# Substitutions in an antibody Fv against a DUF4224 domain-containing protein

The target was a DUF4224 domain-containing protein from Betaproteobacteria.

Target sequence (residues unprefixed): MFLTAEEVRQLTNRVQRRAQAVVLNSLGVEHKIRPDGSIIVLRAHVEHLLGAGTPAYRQEREYEIDRSIM

Starting Fv (heavy H: and light L:, each numbered sequentially): VH: EVQLVESGGGLVKPGGSLRLSCAASGFSFTFDYMHWVRQAPGKGLEWVSSILVISGTTYYADSVKGRFTISRDNSGNSLFLQMNSLRVEDTAVYYCARSEHVVIDGGFYYILKNWGQGTLVTVSS VL: QSVLTQTPSASGTPGQRVTISCSGSRSNIGRYNVYWFQQFPGAAPQLLIYRNNERASGVPARFSGSKSDTSASLAISGLRSEDEAHYYCAAYDSSVGGYVFGGGTKVTVL

Computed backbone of the complex, before any changes:
């Protein structure tokens, strides 16, 4: 089963298909583009990809300031 | 408009069971984490449980492991907390909370953002 | 006892600056983003600050967050009577495997 168009918008936080594809590439999400320009993303791929990592808890680390420069 | 509405709270005796529900509207939580967070009367906030909705992966505070079960209904856009073997110290307002998935700087993040109004659970003899 | 340590109370007169501290550890604030929530009596918490220093939509610029090492701060400049509430810090904690919260700070406007 594929993600719906609405689910692709939710996953990518983008409205335009070109922008959606850029986000999918940067997140490492496999996808295909149909002849009509619509985007194909497998639901099982996203379930596995998101479920394999720790949650939002792999968030940005605080920037480390190199104190040895002082 | 994002709304989270909890229900199912009430009075129950120690050792009893209760099931809480949270109805989500104005958004689909498919890619979100959903949480239960509780607040004892006059006290602070305590995380209880989380679920990554799309995968069903669950997480629990040590204080509730083995007694509470978080779940969701994908078709109904609803979150649940089954609470068994209830204790007096489980008395609290239980909040449903949402971590919204967002894309920032080409990375995938979650922001603990939305809260329901809460439902009161009282465990007393 | 809360995992994150907050001062229990803080007060000021209208127009003053109030600072709330939140002390954690390497398993939480030292590795993960800090949140600040505002809670009025009888109401649910509301997000003020996320990602250490980002204001949520609609939050006035007089609220600011910061983080250093394993500690975080919330500052309220230009204190107003409507700022009287409880404030909670929060972060993910890898030892707990979930979120942890501070004990809350009651801000009183004199």
């Amino acid at each position: 089963m594929f993600l719906t168009a609405e689910e692709v918008r939710q996953l990518t936080n983008r409205v335009q298909r070109r922008a959606q594809a850029v986000v999918l590439n940067s997140l490492g999400v496999e996808h295909k583009i149909r002849p009509d320009g619509s985007i194909i993303v497998l639901r099982a791929h996203v379930e596995h990809l998101l479920g394999a990592g720790t949650p939002a808890y792999r968030q940005e680390r605080e920037y480390e300031i190199d104190r040895s420069i002082m | 408009e994002v709304q989270l509405v909890e229900s199912g709270g009430g009075l129950v005796k120690p050792g009893g069971s209760l099931r809480l529900s949270c109805a989500a509207s104005g958004f689909s939580f498919t890619f979100d984490y959903m949480h239960w967070v509780r607040q004892a009367p006059g006290k602070g906030l305590e995380w209880v449980s989380s679920i990554l909705v799309i995968s069903g992966t669950t997480y629990y505070a040590d204080s509730v492991k083995g007694r509470f079960t978080i779940s969701r209904d994908n078709s109904g856009n609803s979150l649940f907390l089954q609470m068994n073997s209830l204790r007096v110290e489980d008395t609290a307002v239980y909040y449903c909370a949402r971590s919204e998935h967002v894309v920032i700087d080409g990375g995938f993040y979650y922001i603990l953002k939305n809260w329901g109004q809460g439902t009161l659970v009282t465990v007393s003899s | 006892q809360s995992v994150l340590t907050q001062t229990p109370s803080a007060s000021g007169t209208p127009g003053q600056r109030v600072t709330i501290s939140c002390s954690g550890s390497r398993s939480n604030i030292g590795r993960y983003n800090v949140y600040w929530f505002q809670q009025f009596p009888g109401a649910a918490p509301q997000l003020l600050i996320y990602r250490n220093n980002e204001r949520a939509s609609g939050v006035p610029a007089r609220f600011s967050g910061s983080k250093s090492d394993t500690s975080a701060s919330l500052a309220i400049s230009g204190l107003r009577s409507e700022d009287e509430a409880h404030y909670y810090c929060a972060a993910y904690d890898s030892s707990v495997g979930g979120y942890v919260f501070g004990g809350g700070t009651k801000v009183t406007v004199l």

Every structure and binding effect described here was computed rather than measured.

## Candidate 1: N to D at position L:33

We began in CDR-L1, with N to D at position L:33. The asparagine hydrogen-bonded to Q59 and lay against Q59 and E60. Within the binder, the substitution increased predicted affinity for the target, and this candidate became the incumbent, our best design so far.

Curiously, the aspartate had no lasting target contact. The binder shifted, bringing H:Y33 and L:Y92 against T54, so the benefit may have been indirect.

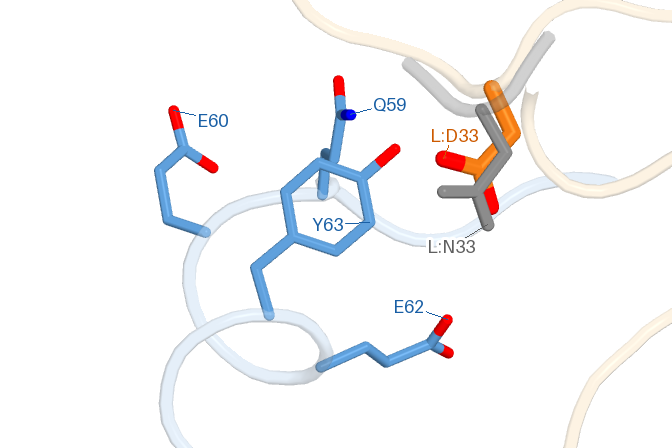
N to D at position L:33, with the old side chain gray, the new one orange, and target residues Q59, E60, E62 and Y63 blue. Dashes in these pictures mark polar contacts in a single prediction; some don't hold up in repeat predictions, and the text doesn't count them.

## Candidate 2: F to Y at position H:31, V to Y at position H:103

Next came two tyrosines. In CDR-H1, H:F31 contacted L3, E7, Q10, L11 and V46; in CDR-H3, H:V103 touched T12, N13 and V23, its backbone hydrogen-bonding to N13. In silico, the variant's affinity declined steeply relative to the incumbent, which stayed.

No reliable bound arrangement emerged. A buried hydroxyl or excess bulk might have been responsible, but we could not separate the substitutions.

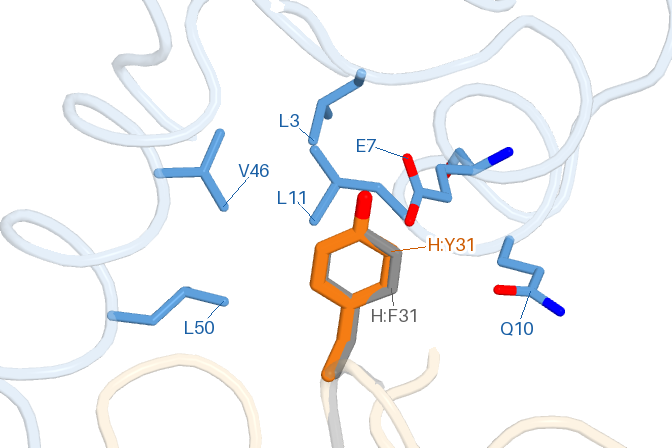
F to Y at position H:31, overlaid on the earlier pose, with L3, L11, V46 and L50.

## Candidate 3: G to K at position H:107

Here lysine replaced a CDR-H3 glycine that only grazed L27. By prediction, this probably left the binder holding the target about as tightly, and we kept the incumbent.

Both the lysine and H:Y109 now rested against Y57. Added contacts evidently did not guarantee a gain.

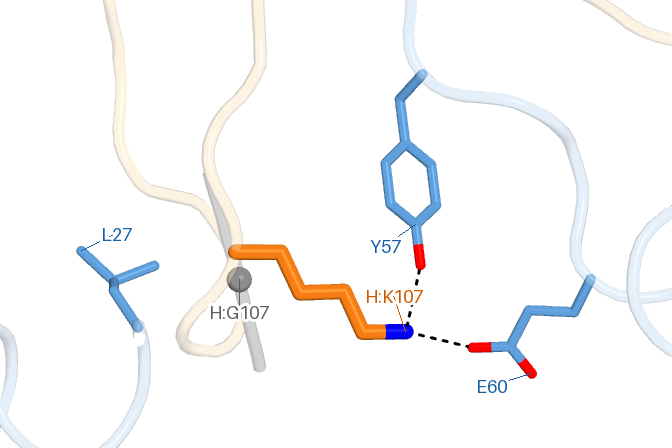
G to K at position H:107, with L27, Y57 and E60.

## Candidate 4: H to V at position H:101

Valine then replaced a CDR-H3 histidine that leaned on L11 and hydrogen-bonded to its backbone. The computed result was far weaker binding, and the incumbent stood.

Valine merely brushed L50. The binder moved, and although H:F31 reached L50, H:V103 lost T12 and N13. A short side chain unable to hydrogen-bond likely left the loop without its anchor at L11.

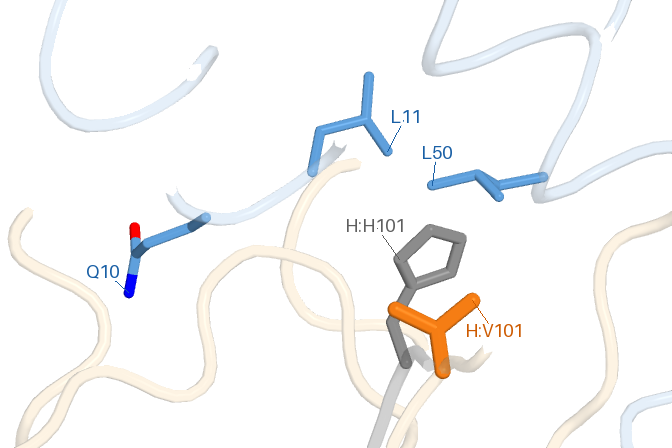
H to V at position H:101, with Q10, L11 and L50.

## Candidate 5: H to Y at position H:101

The same histidine, with its packing and hydrogen bond at L11, next became tyrosine. When this was modeled, the complex was stabilized, and we had a new incumbent.

Tyrosine kept both interactions with L11 and also reached L50. As the pose shifted, H:F31 met L50 and L:D33 formed a salt bridge with R58, while H:V103 lost V23 and its hydrogen bond to N13, and H:F108 lost L27. The larger ring plausibly helped by spanning both leucines while retaining a hydrogen-bond donor.

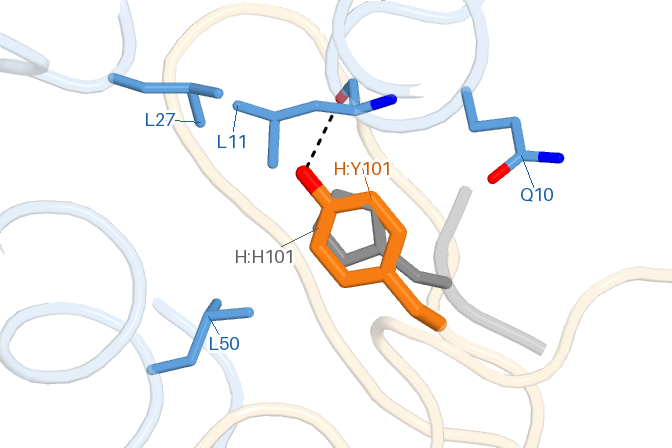
H to Y at position H:101, with Q10, L11, L27 and L50.

## Candidate 6: Y to F at position H:101

This substitution removed just the hydroxyl from the tyrosine that touched L11 and L50 and bonded to the L11 backbone. So altered, the binder was predicted to bind less readily, and tyrosine stayed.

Phenylalanine still contacted both leucines, and H:I104 picked up E60, but the hydrogen bond was gone. Together with the valine result, this suggested that both the ring and the donor mattered.

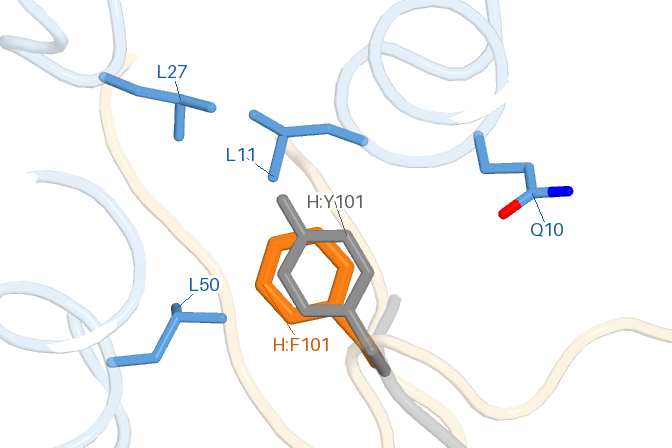
Y to F at position H:101, with Q10, L11, L27 and L50.

## Candidate 7: F to I at position H:31, G to R at position H:107

Before these substitutions, H:F31 nestled among E7, Q10, L11, V46 and L50, while H:G107 skimmed L27 and Q59. Within the binder, the pair sharply decreased predicted affinity and was dropped.

Isoleucine lost E7 and V46, and the arginine sat near the likewise positive R58. The shifted pose gained hydrogen bonds from H:S28 to Q10 and from H:Y33 to the L50 backbone, but shed packing at H:54 and H:103. Poorer filling, charge repulsion or both could have accounted for the decline.

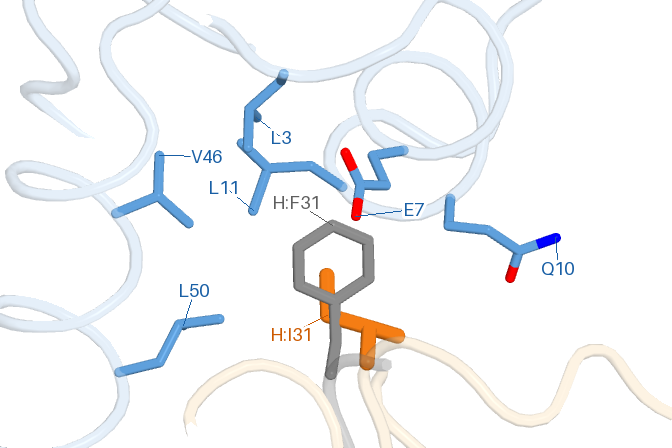
F to I at position H:31, with E7, Q10, L11, V46 and L50.

## Candidate 8: Y to L at position H:59, Y to D at position H:110

Two tyrosines changed together: H:Y59 in CDR-H2, which scarcely reached G53, and H:Y110 in CDR-H3, which rested on P55. In silico, affinity fell far below that of the incumbent, which we retained.

The leucine just grazed P55. In a shifted pose, the aspartate formed a salt bridge with R58, while L:D33 lost its own and L:Y92 left T54. Exchanging one salt bridge for another perhaps could not repay the loss of a ring on P55, though neither substitution was tested alone.

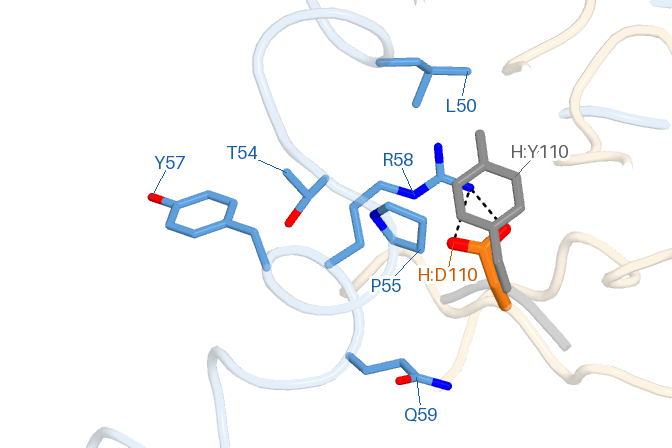
Y to D at position H:110, with T54, P55, Y57 and R58.

## Candidate 9: Y to P at position H:33

Back in CDR-H1, proline replaced the tyrosine lying against T54 and P55. The prediction was that this probably left the binder holding on far less tightly, so the incumbent remained.

The binder could not be placed with confidence, leaving no contacts to inspect. Proline removed both an aromatic ring and a backbone NH, and may have disturbed packing and loop shape alike.

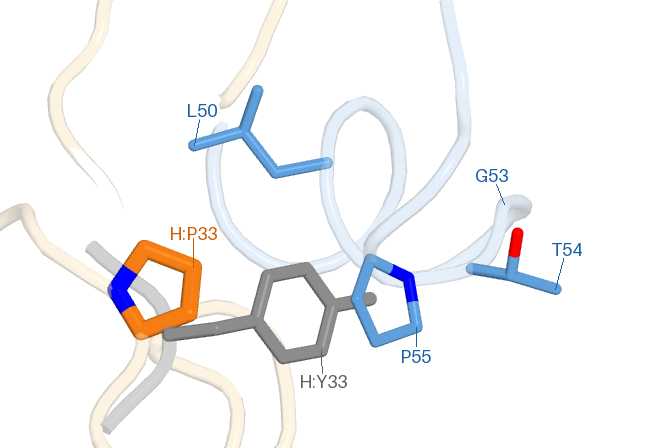
Y to P at position H:33, overlaid on the earlier pose, with L50, G53, T54 and P55.

## Candidate 10: I to A at position H:54, F to H at position H:108

This pair involved H:I54 in CDR-H2, which contacted V46 and E47, and H:F108 in CDR-H3, which contacted L50 and Y57 and shared a backbone hydrogen bond with Q59. Computation gave much weaker binding, and neither substitution was kept.

Again there was no trustworthy pose. Both changes reduced hydrophobic surface facing the target, a plausible cause that we could not apportion between them.

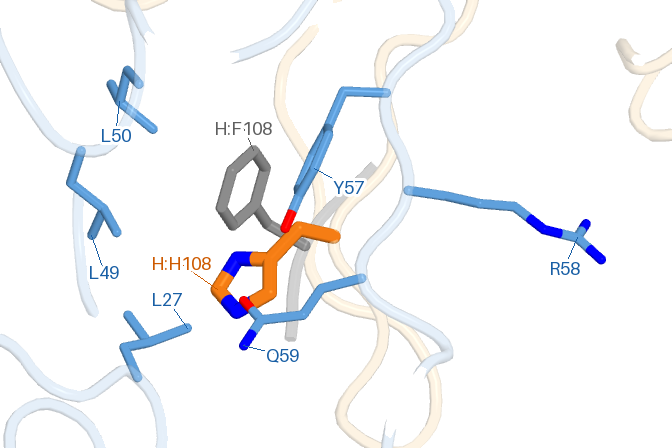
F to H at position H:108, overlaid on the earlier pose, with L27, L49, L50 and Y57.

## Candidate 11: G to Y at position H:106

Tyrosine next replaced a CDR-H3 glycine whose backbone hydrogen-bonded to S26. When this was modeled, the stability of the complex was essentially unaffected, and the incumbent held.

The ring only skirted S26 and Q59. However, the H:D105 backbone now bonded to S26, H:S55 met E47, and L:R51 formed a salt bridge with E60. Gains and losses may simply have balanced.

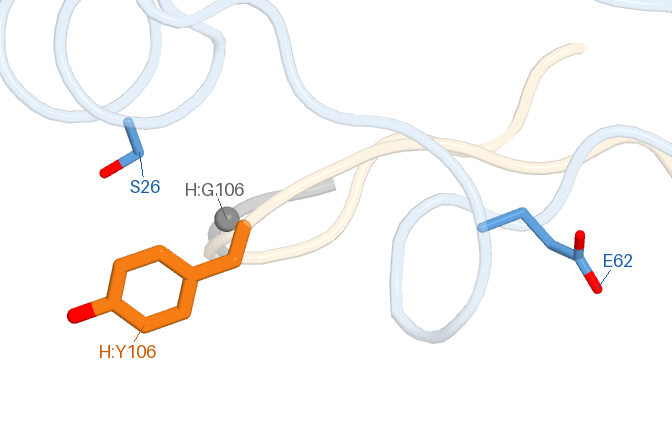
G to Y at position H:106, with S26 and E62.

## Candidate 12: I to S at position H:54

We returned to the isoleucine on V46 and E47, this time with serine as the sole substitution. Carrying it, the binder was expected to bind less readily, so isoleucine stayed.

Serine made only glancing contact with E47 and L50. Elsewhere, H:V103 regained its hydrogen bond to N13, and H:F108 took over its contact with L27. A small polar side chain apparently could not cover this stretch of helix, consistent with the earlier pair containing alanine.

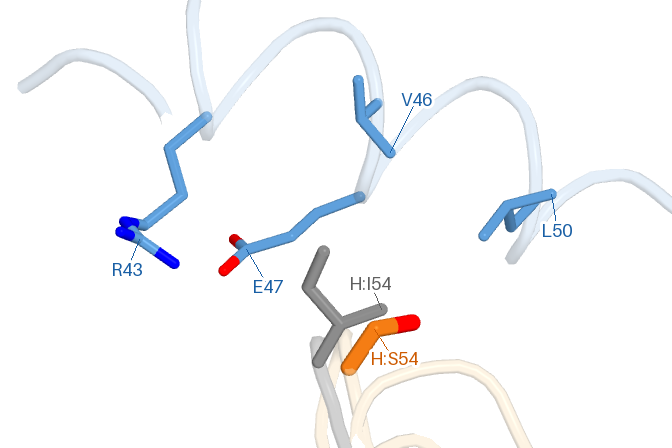
I to S at position H:54, with R43, V46, E47 and L50.

## Candidate 13: S to K at position H:55, Y to F at position H:110

Here the CDR-H2 serine had hardly touched E47, and the CDR-H3 tyrosine had sat against P55. Within the binder, the two substitutions increased predicted affinity, and both entered the incumbent.

Lysine packed against E47, and phenylalanine against L50, P55 and Y57. H:F108 regained L27, while H:V103 lost T12 and N13 and L:D33 lost its salt bridge. A ring without a hydroxyl may have settled better among nonpolar neighbors, and lysine may have suited the acidic E47, although no salt bridge appeared there. The credit belonged to the pair.

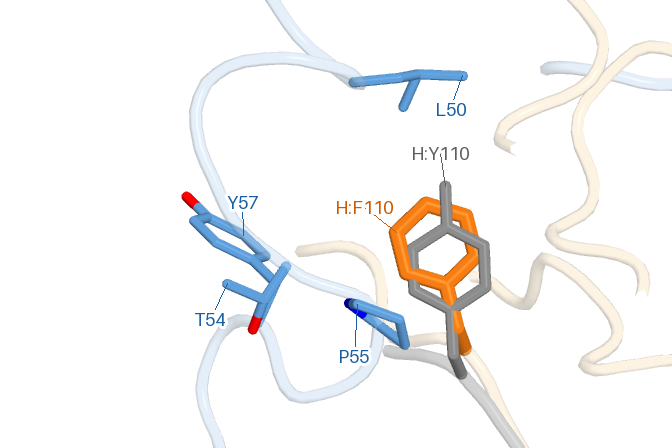
Y to F at position H:110, with L50, T54, P55 and Y57.

## Candidate 14: T to I at position H:30

Isoleucine then replaced a CDR-H1 threonine in faint contact with E7 and R43. In silico, the variant's affinity was on par with the incumbent's, and it was not adopted.

Isoleucine brushed the same residues and Q10. At this polar edge, extra hydrophobic surface seemingly had little to settle against.

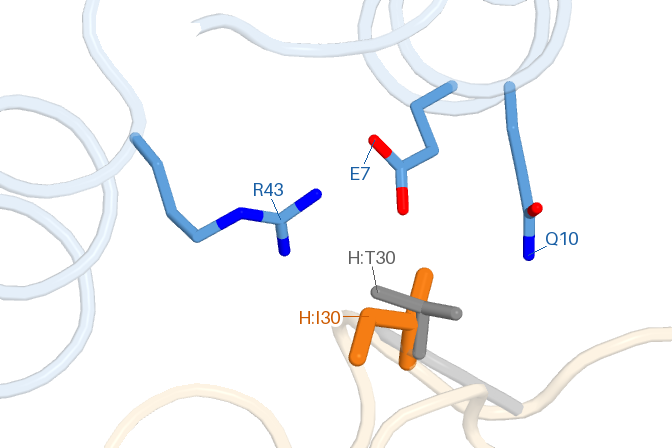
T to I at position H:30, with E7, Q10 and R43.

## Candidate 15: T to I at position H:30, A to P at position L:56

The same substitution beside E7 and R43 came with another in CDR-L2, where L:A56 had no persistent target contact. As modeled, the pair probably left binding about as tight, and the incumbent continued.

Isoleucine again skimmed E7, Q10 and R43, and proline found no regular partner. Both were presumably too peripheral to matter much.

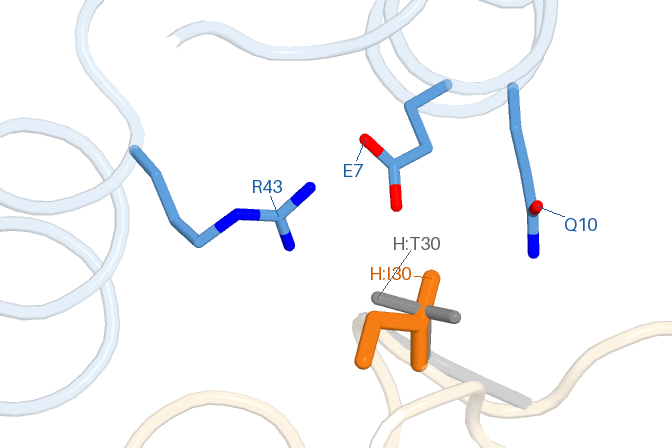
T to I at position H:30 in the paired candidate, with E7, Q10 and R43.

## Candidate 16: T to H at position H:30, G to N at position H:106

Both residues replaced here had touched the target lightly, H:T30 at E7 and R43, and H:G106 at S26 and L27. The computed outcome was far weaker binding, and the pair was discarded.

Histidine pressed against E7, while asparagine contacted E60 and shared a backbone hydrogen bond with R61. H:F31 lost L3, but the contacts did not readily explain so large a drop.

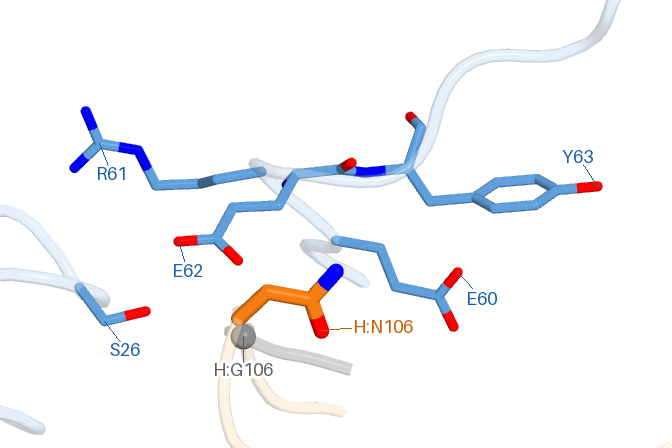
G to N at position H:106, with S26, E60 and R61.

## Candidate 17: E to Q at position H:100

This substitution neutralized a CDR-H3 glutamate that had no sustained contact with the target. When it was modeled, the complex was about as stable, and we kept the incumbent.

Glutamine did not engage the target either, suggesting that this charge contributed little to the interface.

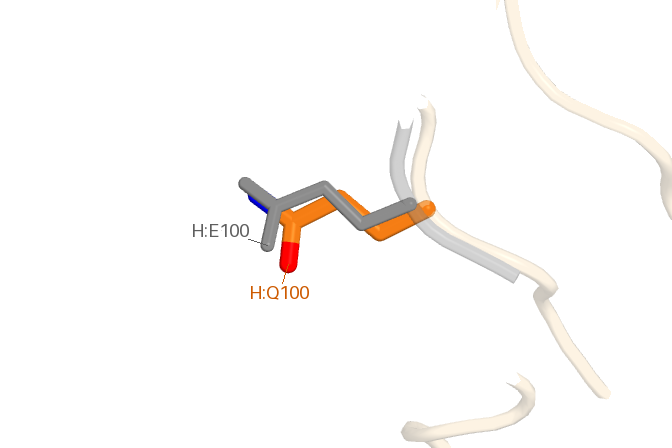
E to Q at position H:100, with no target residue near enough to be drawn.

## The final design and what the predictions favored

The overall best was candidate 13, predicted to bind far better than the start. It carried N to D at position L:33, H to Y at position H:101, S to K at position H:55 and Y to F at position H:110.

Final sequence: VH: EVQLVESGGGLVKPGGSLRLSCAASGFSFTFDYMHWVRQAPGKGLEWVSSILVIKGTTYYADSVKGRFTISRDNSGNSLFLQMNSLRVEDTAVYYCARSEYVVIDGGFYFILKNWGQGTLVTVSS VL: QSVLTQTPSASGTPGQRVTISCSGSRSNIGRYDVYWFQQFPGAAPQLLIYRNNERASGVPARFSGSKSDTSASLAISGLRSEDEAHYYCAAYDSSVGGYVFGGGTKVTVL

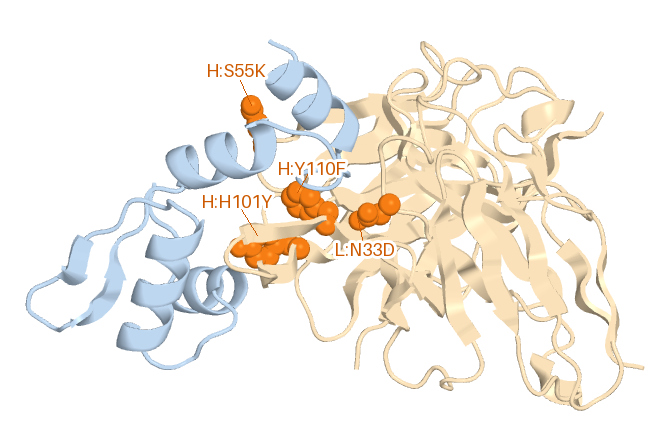
The whole final complex, with the target pale blue, the binder pale orange and side chains differing from the start as orange spheres.

So what did this target want? The predictions favored hydrophobic coverage around L11, V46 and L50. In the confidently modeled final interface, H:F31, H:L52, H:Y101, H:F108 and H:F110 converged on L50, with H:V103 covering V23 and L27. Single substitutions gave the clearest lessons: H:101 did best with an aromatic ring that could also hydrogen-bond to the L11 backbone, and H:54 with a substantial aliphatic side chain.

Along the target loop from T54 to Y57, the favored design placed rings at H:33, H:110 and L:92. Aspartate was preferred to asparagine at L:33, which ended up against Q59, while lysine at H:55 and phenylalanine at H:110 were supported only as a pair.

The predictions argued against removing the donor at H:101, putting serine at H:54 or putting proline at H:33. Less certainly, because these came in pairs, they disfavored replacing H:F31 or H:F108, aspartate at H:110 and arginine near R58. Substitutions at H:30, H:100, H:106 and H:107 brought no gain, even when they added contacts. Above all, the predictions favored a well-filled hydrophobic center with its hydrogen bond to L11 intact.